Student: The target is the N-terminal domain of a ribose-phosphate pyrophosphokinase from an FCB group bacterium.

Its sequence is: MPELKLFAGRSNPRLAERIAKLVGQRLGECQIRNFSDGEIWVKYAENIRGSDVFIIQSTNPPADNLMELLIMVDAARRASARRVTAVIP

The starting antibody Fv is: VH: EVQLVESGGGLIQPGGSLRLSCAASGLTLDDSIISWVRQAPGKGLEWVSVLFFSFFPLYAGSVKGRFTISRDNSKNTLYLQMNSLRAEDTAVYYCARMTYSGAFDVWGQGTTVTVSS VL: DIQMTQSPSSLSASVGDRVTITCRASQSIRSYLNWYQQKPGKAPKLLIYAASKLQSGVPSRFSGSGSGTDFTLTISSLQPEDFATYYCQQSYNLAGITFGPGTKVDIK

Computed backbone of the complex, before any changes:
């Protein structure tokens, strides 16, 4: 059985913690930073290779919320996650 | 050094289909956000579609269900499949790279689509 | 949908003039506003992003200001090569990107 891993973006950290508690999972460690010109950098601080990865992020405007989710999805794919699922409240 | 070159435009009857191509160099589609933007003769700019990082598409309401954005990463080429074409789809079609701020900083020269009986 | 309007629709000015073009959004877009220049027969060129930041390679006579719903592009001293149409574009909602209708600037 592939390991389930749950992560959150920065759009609503309180909501993400509440969702994690309701499903009985901890949020995994993920570094998210902004660089010059608005670039968003994401690094998963856990091994997610072969895992089922879920990412909690609200995507309502402003554009940064959607952009951050998509960069987190892309980073998980590049780290060889088995599946990546967006959880959009 | 980043270049985008569109092709595939032409004259087509209403209800017809065309596929536009955007060949990219100096960037990879997996790392990029590339959009289609069109301009009808004598009119302003209209956003059509965007593909984020080769996997996530969005569409303007006016083309949703008729147009499909896709790519071939081995050719570093973005596509716009246009079906059920209408006269109002007549335009120059540009592909353009979108920055993380949502601005379009690199543009192709455009390819012309004319939808006419 | 966030509608963008521009004024004036066209203007004529002399070399050396200060030119001001305005753009209005139908709702607050904070500072998610970009400006483009387009010359006849050419693709648009990015001038200003994030309402006020100058794109690399763009002359310093171009500047942008505003936030919320009202934005301004200013050309401090109009040059002959500035004959073009200018467009604003909101990037606040990436699922519904919209452009203004354009402002044509003619050099007398």

Where is the site?

Tutor: It covers a helical face from Ala63 to Arg78, the adjoining Pro61 and Pro62, and a nearby stretch from Asp37 to Ile40. Target residues have no prefix, while H: and L: mark the binder's heavy and light chains, each numbered sequentially. All structures and binding outcomes here are computed, not measured. We call the best design so far the parent.

Student: Take H:M98V with L:R30I. H:Met98 grazes Met67, and L:Arg30 rests on Pro62. Is it correct that this variant is predicted to outperform the parent?

Tutor: No, it is on par, so the parent stays. Neither replacement holds a steady contact, suggesting that the old ones contribute little.

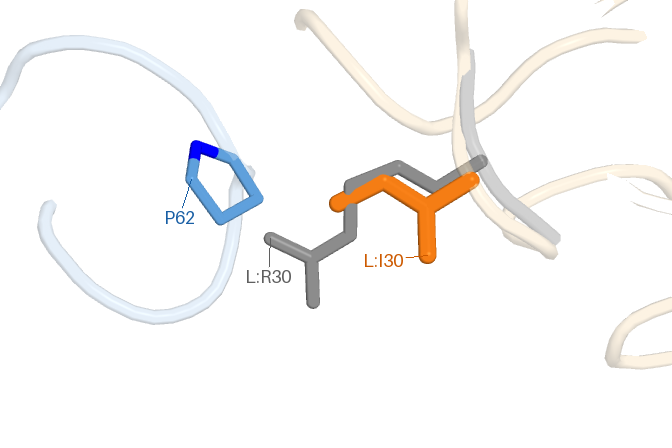
L:R30I beside Pro62, with the old side chain gray, the new one orange and target residues blue. Throughout, dashed lines are the polar contacts of just the one model drawn; the text counts only contacts that most of the models share.

Student: H:Ser101 has no steady contact, and L:Asn93 lies against Pro61. Would H:S101K with L:N93D mature affinity?

Tutor: Yes, predicted affinity rises, and both carry forward. H:Lys101 reaches Gly38, L:Asp93 keeps Pro61, and H:Phe53 gains Met67. Lysine may suit the acidic neighbors Asp37 and Glu39, but neither edit can be credited alone.

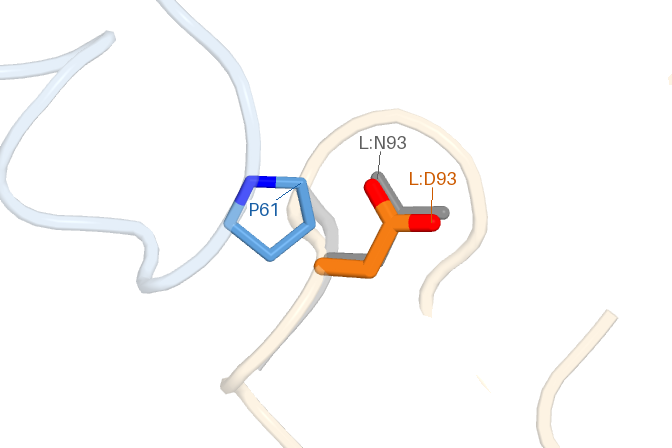
L:N93D next to Pro61.

Student: H:Tyr100 sits against Glu39 and Ile71. Is H:Y100F predicted to be an improvement?

Tutor: No, it is roughly equal and is set aside. Phenylalanine keeps Glu39 and loses Ile71, so the hydroxyl seems to add little.

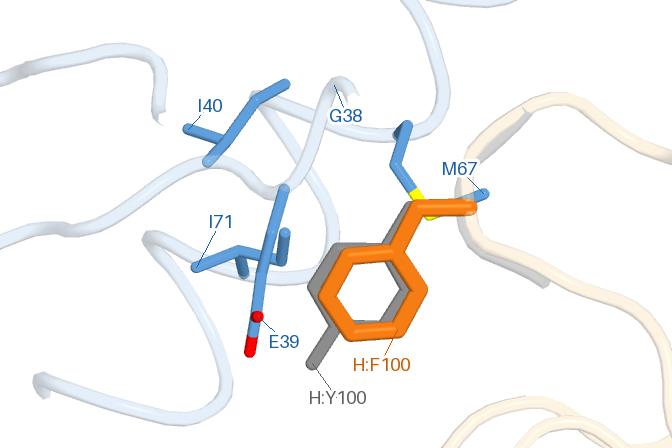
H:Y100F near Glu39, Met67 and Ile71.

Student: H:Lys101 touches Gly38. If we make H:K101R, do we lose affinity?

Tutor: No, predicted affinity is kept, and lysine stays. Arginine leans on Asp37 and hydrogen-bonds to the backbone of Ser36 and Asp37 without a net gain. Either long, positive side chain appears acceptable.

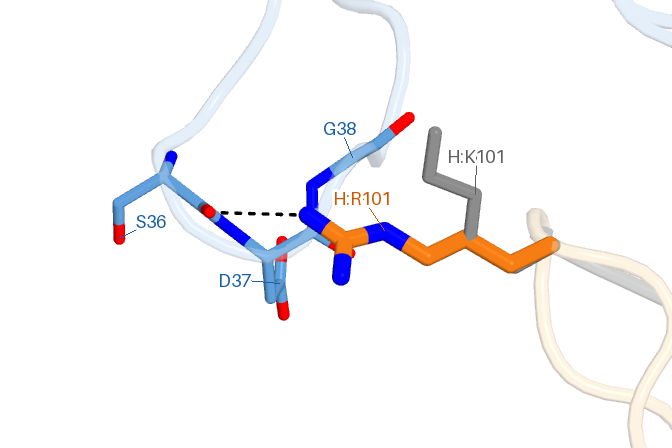
H:K101R beside Ser36, Asp37 and Gly38.

Student: L:Arg30 only brushes Pro62 in this parent. I need a binder at least as good; does L:R30A clear that bar?

Tutor: Yes, it is predicted to match the parent, which stays. Alanine makes no steady contact, again suggesting that the arginine is dispensable.

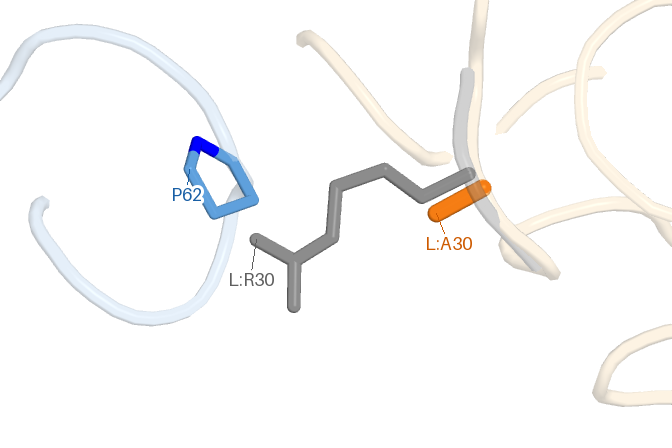
L:R30A near Pro62.

Student: Back to H:Tyr100, against Glu39 and Ile71. Does H:Y100Q strengthen or weaken the complex?

Tutor: It strengthens the modeled complex and joins the parent. Glutamine keeps both contacts, adds Met67 and hydrogen-bonds to the Ile40 backbone, while H:Lys101 gains a salt bridge with Asp64. The slim, neutral amide probably satisfies a backbone group on the strand that neither aromatic ring does.

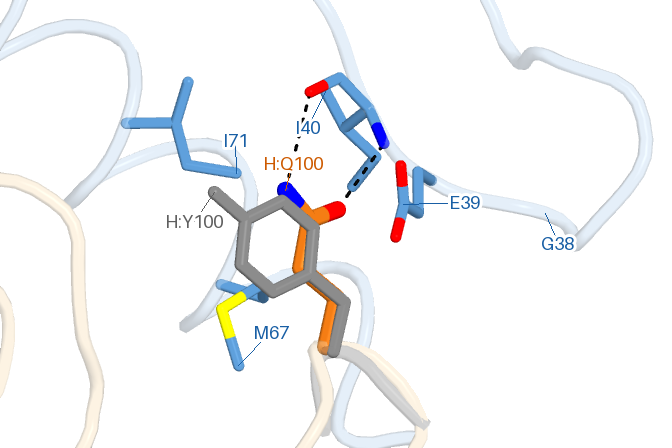
H:Y100Q among Glu39, Ile40, Met67 and Ile71.

Student: L:Leu94 nestles against Ala63. Is it correct that L:L94M should outperform the parent?

Tutor: No, it is predicted to underperform, so leucine stays. Methionine keeps Ala63 and adds Met67, so the contacts don't explain the loss. Its greater flexibility may carry a cost.

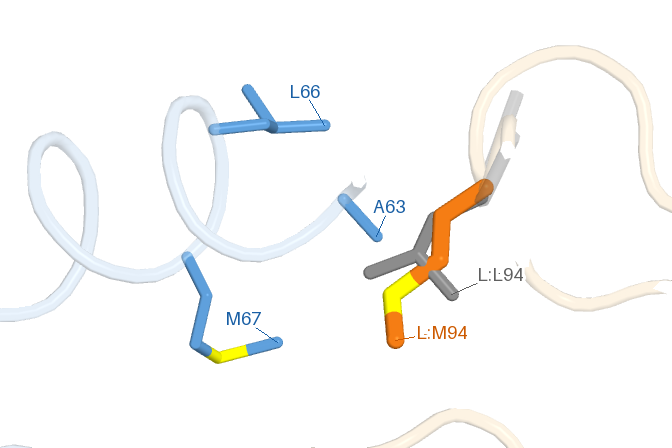
L:L94M by Ala63, Leu66 and Met67.

Student: H:Ser54 has no steady contact, and L:Arg30 lies on Pro62. Would H:S54G with L:R30E be affinity-maturing?

Tutor: Yes, predicted affinity improves, and both are kept. H:Gly54 makes no steady contact and L:Glu30 only skims Pro62, although L:Tyr32 gains Ala63. Direct contacts explain little here. Glycine might relax its loop, or the charge reversal might help, but the two effects cannot be separated.

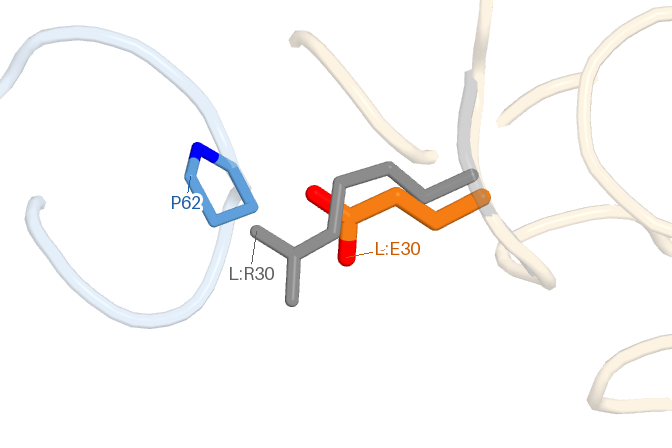
L:R30E beside Pro62.

Student: H:Gln100 touches Glu39, Met67 and Ile71 and bonds to Ile40, while L:Leu94 meets Ala63. Is H:Q100L with L:L94V a predicted improvement?

Tutor: No, it is a large step backward and is dropped. H:Leu100 touches only Gly38 and Glu39, and L:Val94 keeps Ala63. H:Phe53 loses Met67, and L:Tyr32 loses Ala63. Leucine's side chain cannot make the Ile40 hydrogen bond, a likely cost, though valine may contribute too.

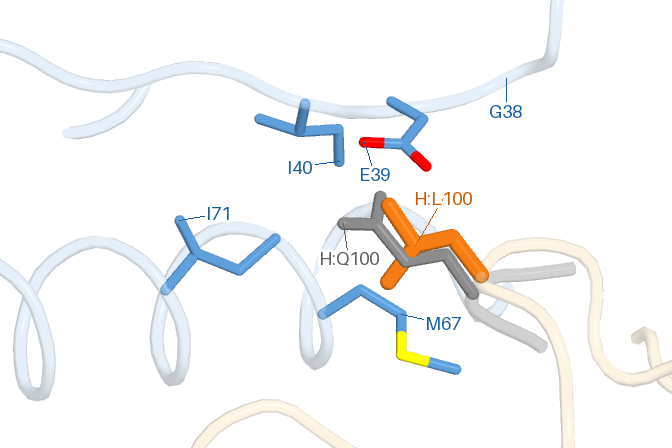
H:Q100L near Gly38, Glu39 and Ile40.

Student: H:Ile33 contacts Met67, and L:Ser91 grazes Ala63. If we make H:I33R and L:S91G, do we lose affinity?

Tutor: Yes, predicted affinity falls, so neither is kept. Both positions retain their contacts, but H:Phe53 loses Met67. A charge may sit poorly beside that hydrophobic methionine, or glycine may loosen the light-chain loop.

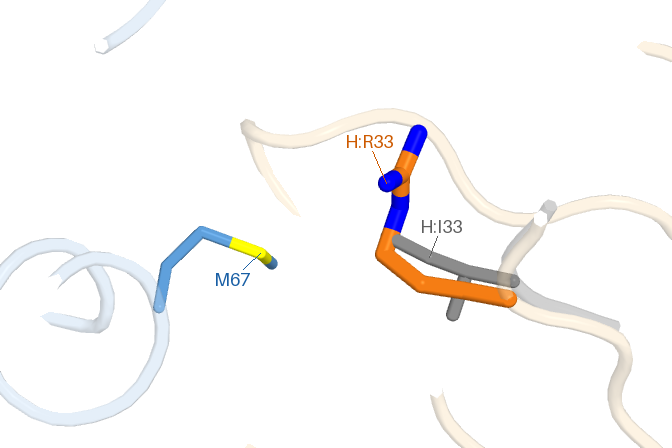
H:I33R against Met67.

Student: H:Phe53 spans Met67, Leu70, Ile71 and Asp74, and H:Phe56 rests on Leu70. Is H:F53Y with H:F56A at least as good as the parent?

Tutor: No, it is predicted to fall short and is discarded. Tyrosine loses Leu70, and alanine hardly reaches it. L:Leu94 gains Met67, but H:Arg71 comes close to the like-charged Arg77. Uncovering Leu70 and that repulsion could both matter.

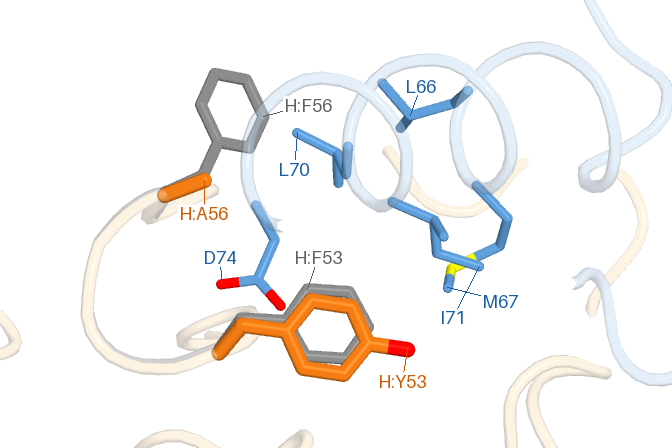
H:F53Y and H:F56A around Met67, Leu70, Ile71 and Asp74.

Student: H:Phe55 lies across Leu70, Val73 and Arg77, and L:Leu94 touches Ala63. Does H:F55W with L:L94F strengthen or weaken the complex?

Tutor: It weakens it in the prediction, and the parent stands. Tryptophan keeps Leu70 and Val73 but loses Arg77. L:Phe94 adds Leu66 and Met67, and H:Phe56 gains Leu66, yet L:Tyr32 loses Ala63. The added bulk may disturb the fit.

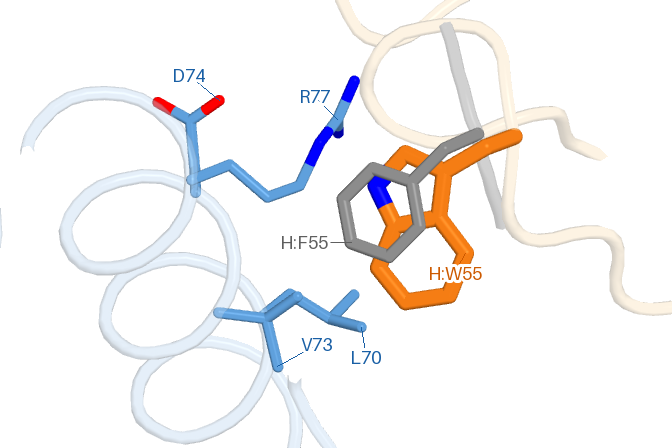
H:F55W near Leu70, Val73 and Arg77.

Student: Consider H:F55V with L:Y92D. H:Phe55 has those same partners, while L:Tyr92 covers Pro61 and Pro62 and makes a backbone hydrogen bond with Ala63. Is it correct to expect this to outperform the parent?

Tutor: No, it is predicted to do far worse and is dropped. Valine merely brushes Arg77, and aspartate keeps only the backbone bond. L:Asp93 also loses Pro61, and H:Phe53 loses Met67. Removing rings at both ends of the helix probably sacrifices much nonpolar contact.

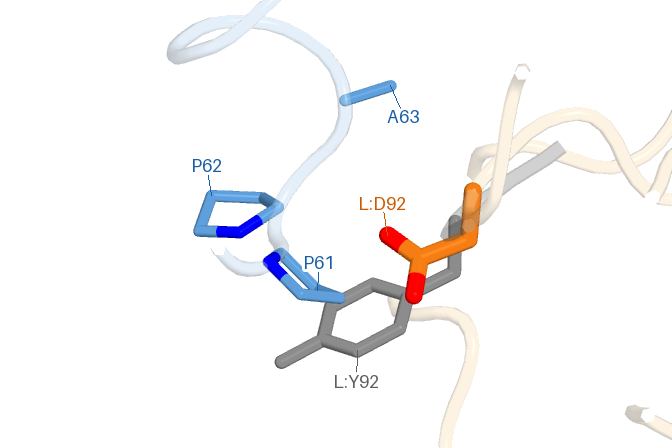
L:Y92D beside Pro61, Pro62 and Ala63.

Student: H:Phe53 touches Met67, Leu70, Ile71 and Asp74, and H:Gln100 links the helix to Glu39 and Ile40. Would H:F53W with H:Q100K mature affinity?

Tutor: No, predicted affinity erodes sharply, so both are rejected. Tryptophan loses Asp74. Lysine forms a salt bridge with Glu39 but gives up Met67, Ile71 and the Ile40 bond. Charge pairing may be a poor substitute for glutamine's fit, though the larger ring could share the blame.

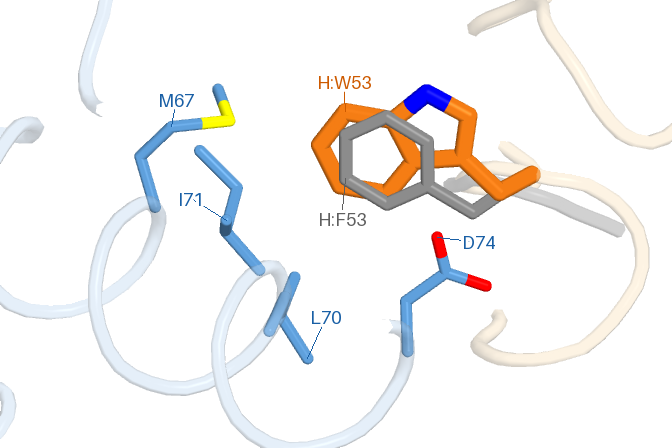
H:F53W against Met67, Leu70 and Ile71.

Student: H:Asp31 forms a salt bridge with Arg78, and H:Phe52 contacts Met67 and Leu70. Is H:D31S with H:F52A predicted to improve on the parent?

Tutor: No, it is a step backward, and the parent stays. Serine only grazes Arg78 and alanine only grazes Leu70, although H:Phe56 picks up Leu66. Either the lost bridge or the lost ring could account for it.

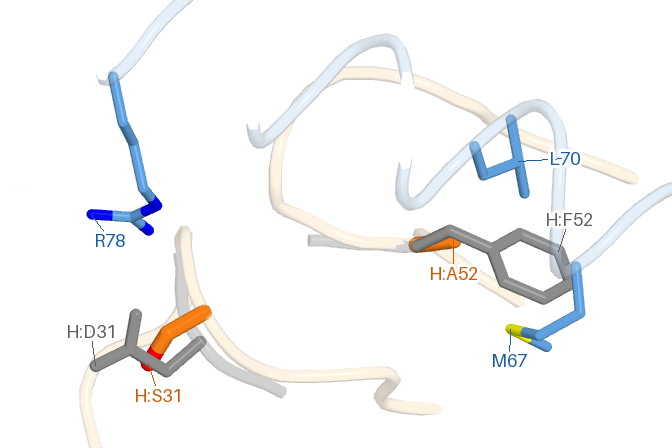
H:F52A and H:D31S with Met67, Leu70 and Arg78.

Student: H:Phe55 covers Leu70, Val73 and Arg77, and H:Phe56 touches Leu70. If we make H:F55W and H:F56I, do we lose affinity?

Tutor: No, predicted affinity holds, leaving the parent unchanged. Tryptophan loses Leu70 but keeps the other two and hydrogen-bonds to Asp74, while isoleucine maintains Leu70. L:Leu94 gains Met67 as H:Phe53 loses it. Tryptophan is apparently tolerable here, which hints that L:L94F causes the loss in the earlier pairing.

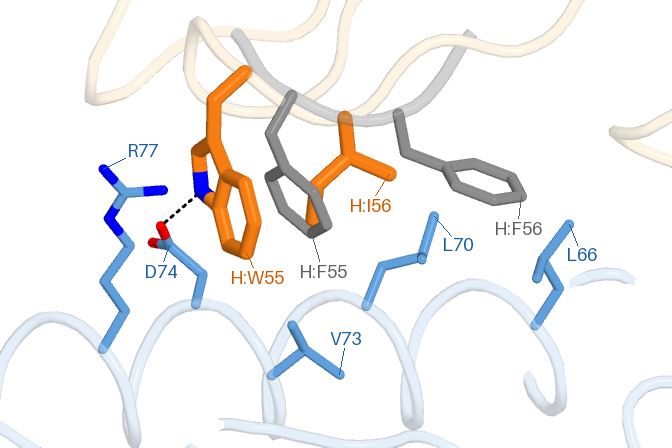
H:F55W and H:F56I near Leu70, Val73, Asp74 and Arg77.

Student: What about H:F55D alone, replacing that ring on Leu70, Val73 and Arg77? Does it at least equal the parent?

Tutor: No, it falls short in the prediction and is dropped. Aspartate makes no steady contact, even with Arg77, and H:Asp30 trades its backbone hydrogen bond to Arg78 for a salt bridge. This spot seems to need broad nonpolar coverage more than an opposite charge.

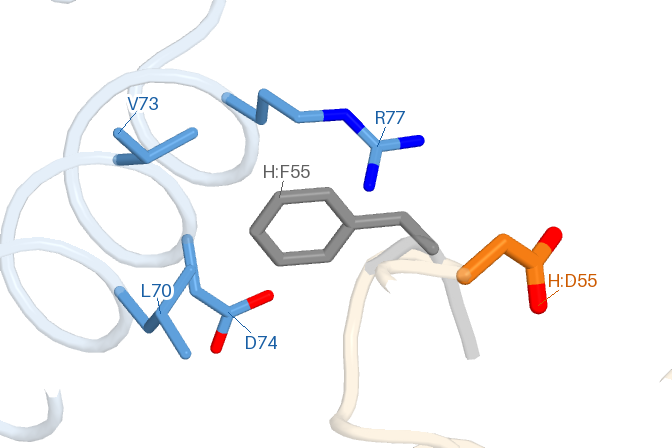
H:F55D near Leu70, Val73 and Arg77.

Student: H:Phe53 meets Met67, Leu70, Ile71 and Asp74. Does H:F53L strengthen or weaken the complex?

Tutor: It is predicted to do neither, so phenylalanine stays. Leucine keeps all but Met67, suggesting that a well-fitting hydrophobic group suffices without a ring.

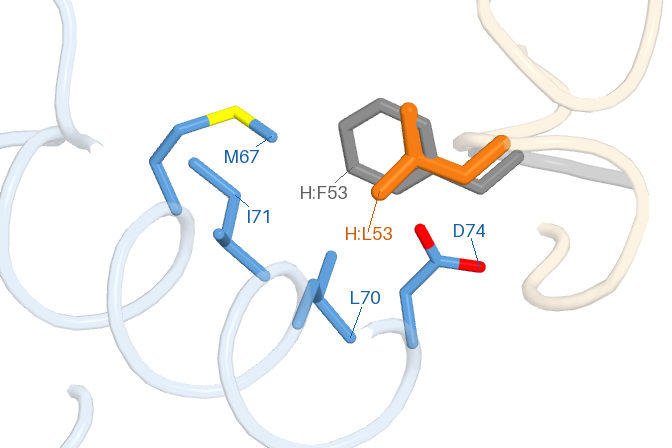
H:F53L beside Leu70, Ile71 and Asp74.

Student: Which design is best overall?

Tutor: The one carrying H:S54G, H:Y100Q, H:S101K, L:R30E and L:N93D. It is predicted to bind far better than the start, with a confidently modeled interface.

Its sequence is: VH: EVQLVESGGGLIQPGGSLRLSCAASGLTLDDSIISWVRQAPGKGLEWVSVLFFGFFPLYAGSVKGRFTISRDNSKNTLYLQMNSLRAEDTAVYYCARMTQKGAFDVWGQGTTVTVSS VL: DIQMTQSPSSLSASVGDRVTITCRASQSIESYLNWYQQKPGKAPKLLIYAASKLQSGVPSRFSGSGSGTDFTLTISSLQPEDFATYYCQQSYDLAGITFGPGTKVDIK

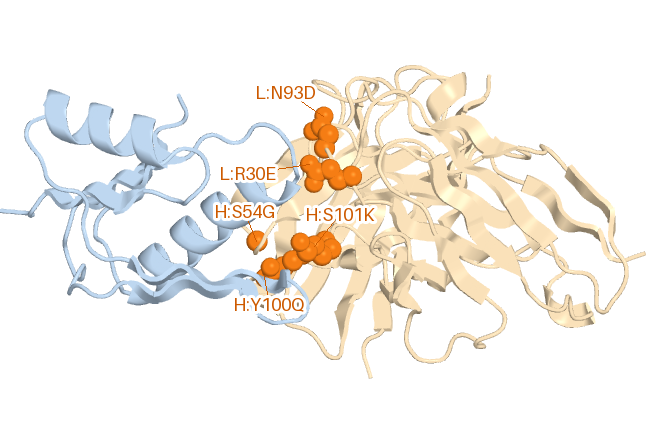
The whole final complex, with the target pale blue, the binder pale orange and side chains that differ from the start as orange spheres.

Student: What does this target want from a binder?

Tutor: The predictions favor hydrophobic coverage of Met67, Leu70, Ile71 and Val73, supplied by H:Ile33, H:Phe52, H:Phe53, H:Phe55 and H:Phe56. Leucine can replace H:Phe53, while a large ring looks best at H:Phe55. At the helix's other end, they favor keeping L:Tyr92 over the prolines and L:Leu94 on Ala63, with L:Tyr32 hydrogen-bonding to Asp64.

Among polar residues, the clearest preference is neutral H:Gln100, bonded to the Ile40 backbone. The favored design also pairs H:Lys101 with Asp64, though arginine serves equally at that position, and H:Asp31 with Arg78. L:Glu30 lies at the edge, where several side chains are tolerated.

The predictions discourage aspartate at H:Phe55 and methionine at L:Leu94. With less certainty, because these edits come in pairs, they also discourage cutting the other rings down to small residues, putting a charge at H:Ile33, and replacing H:Gln100 with leucine or lysine.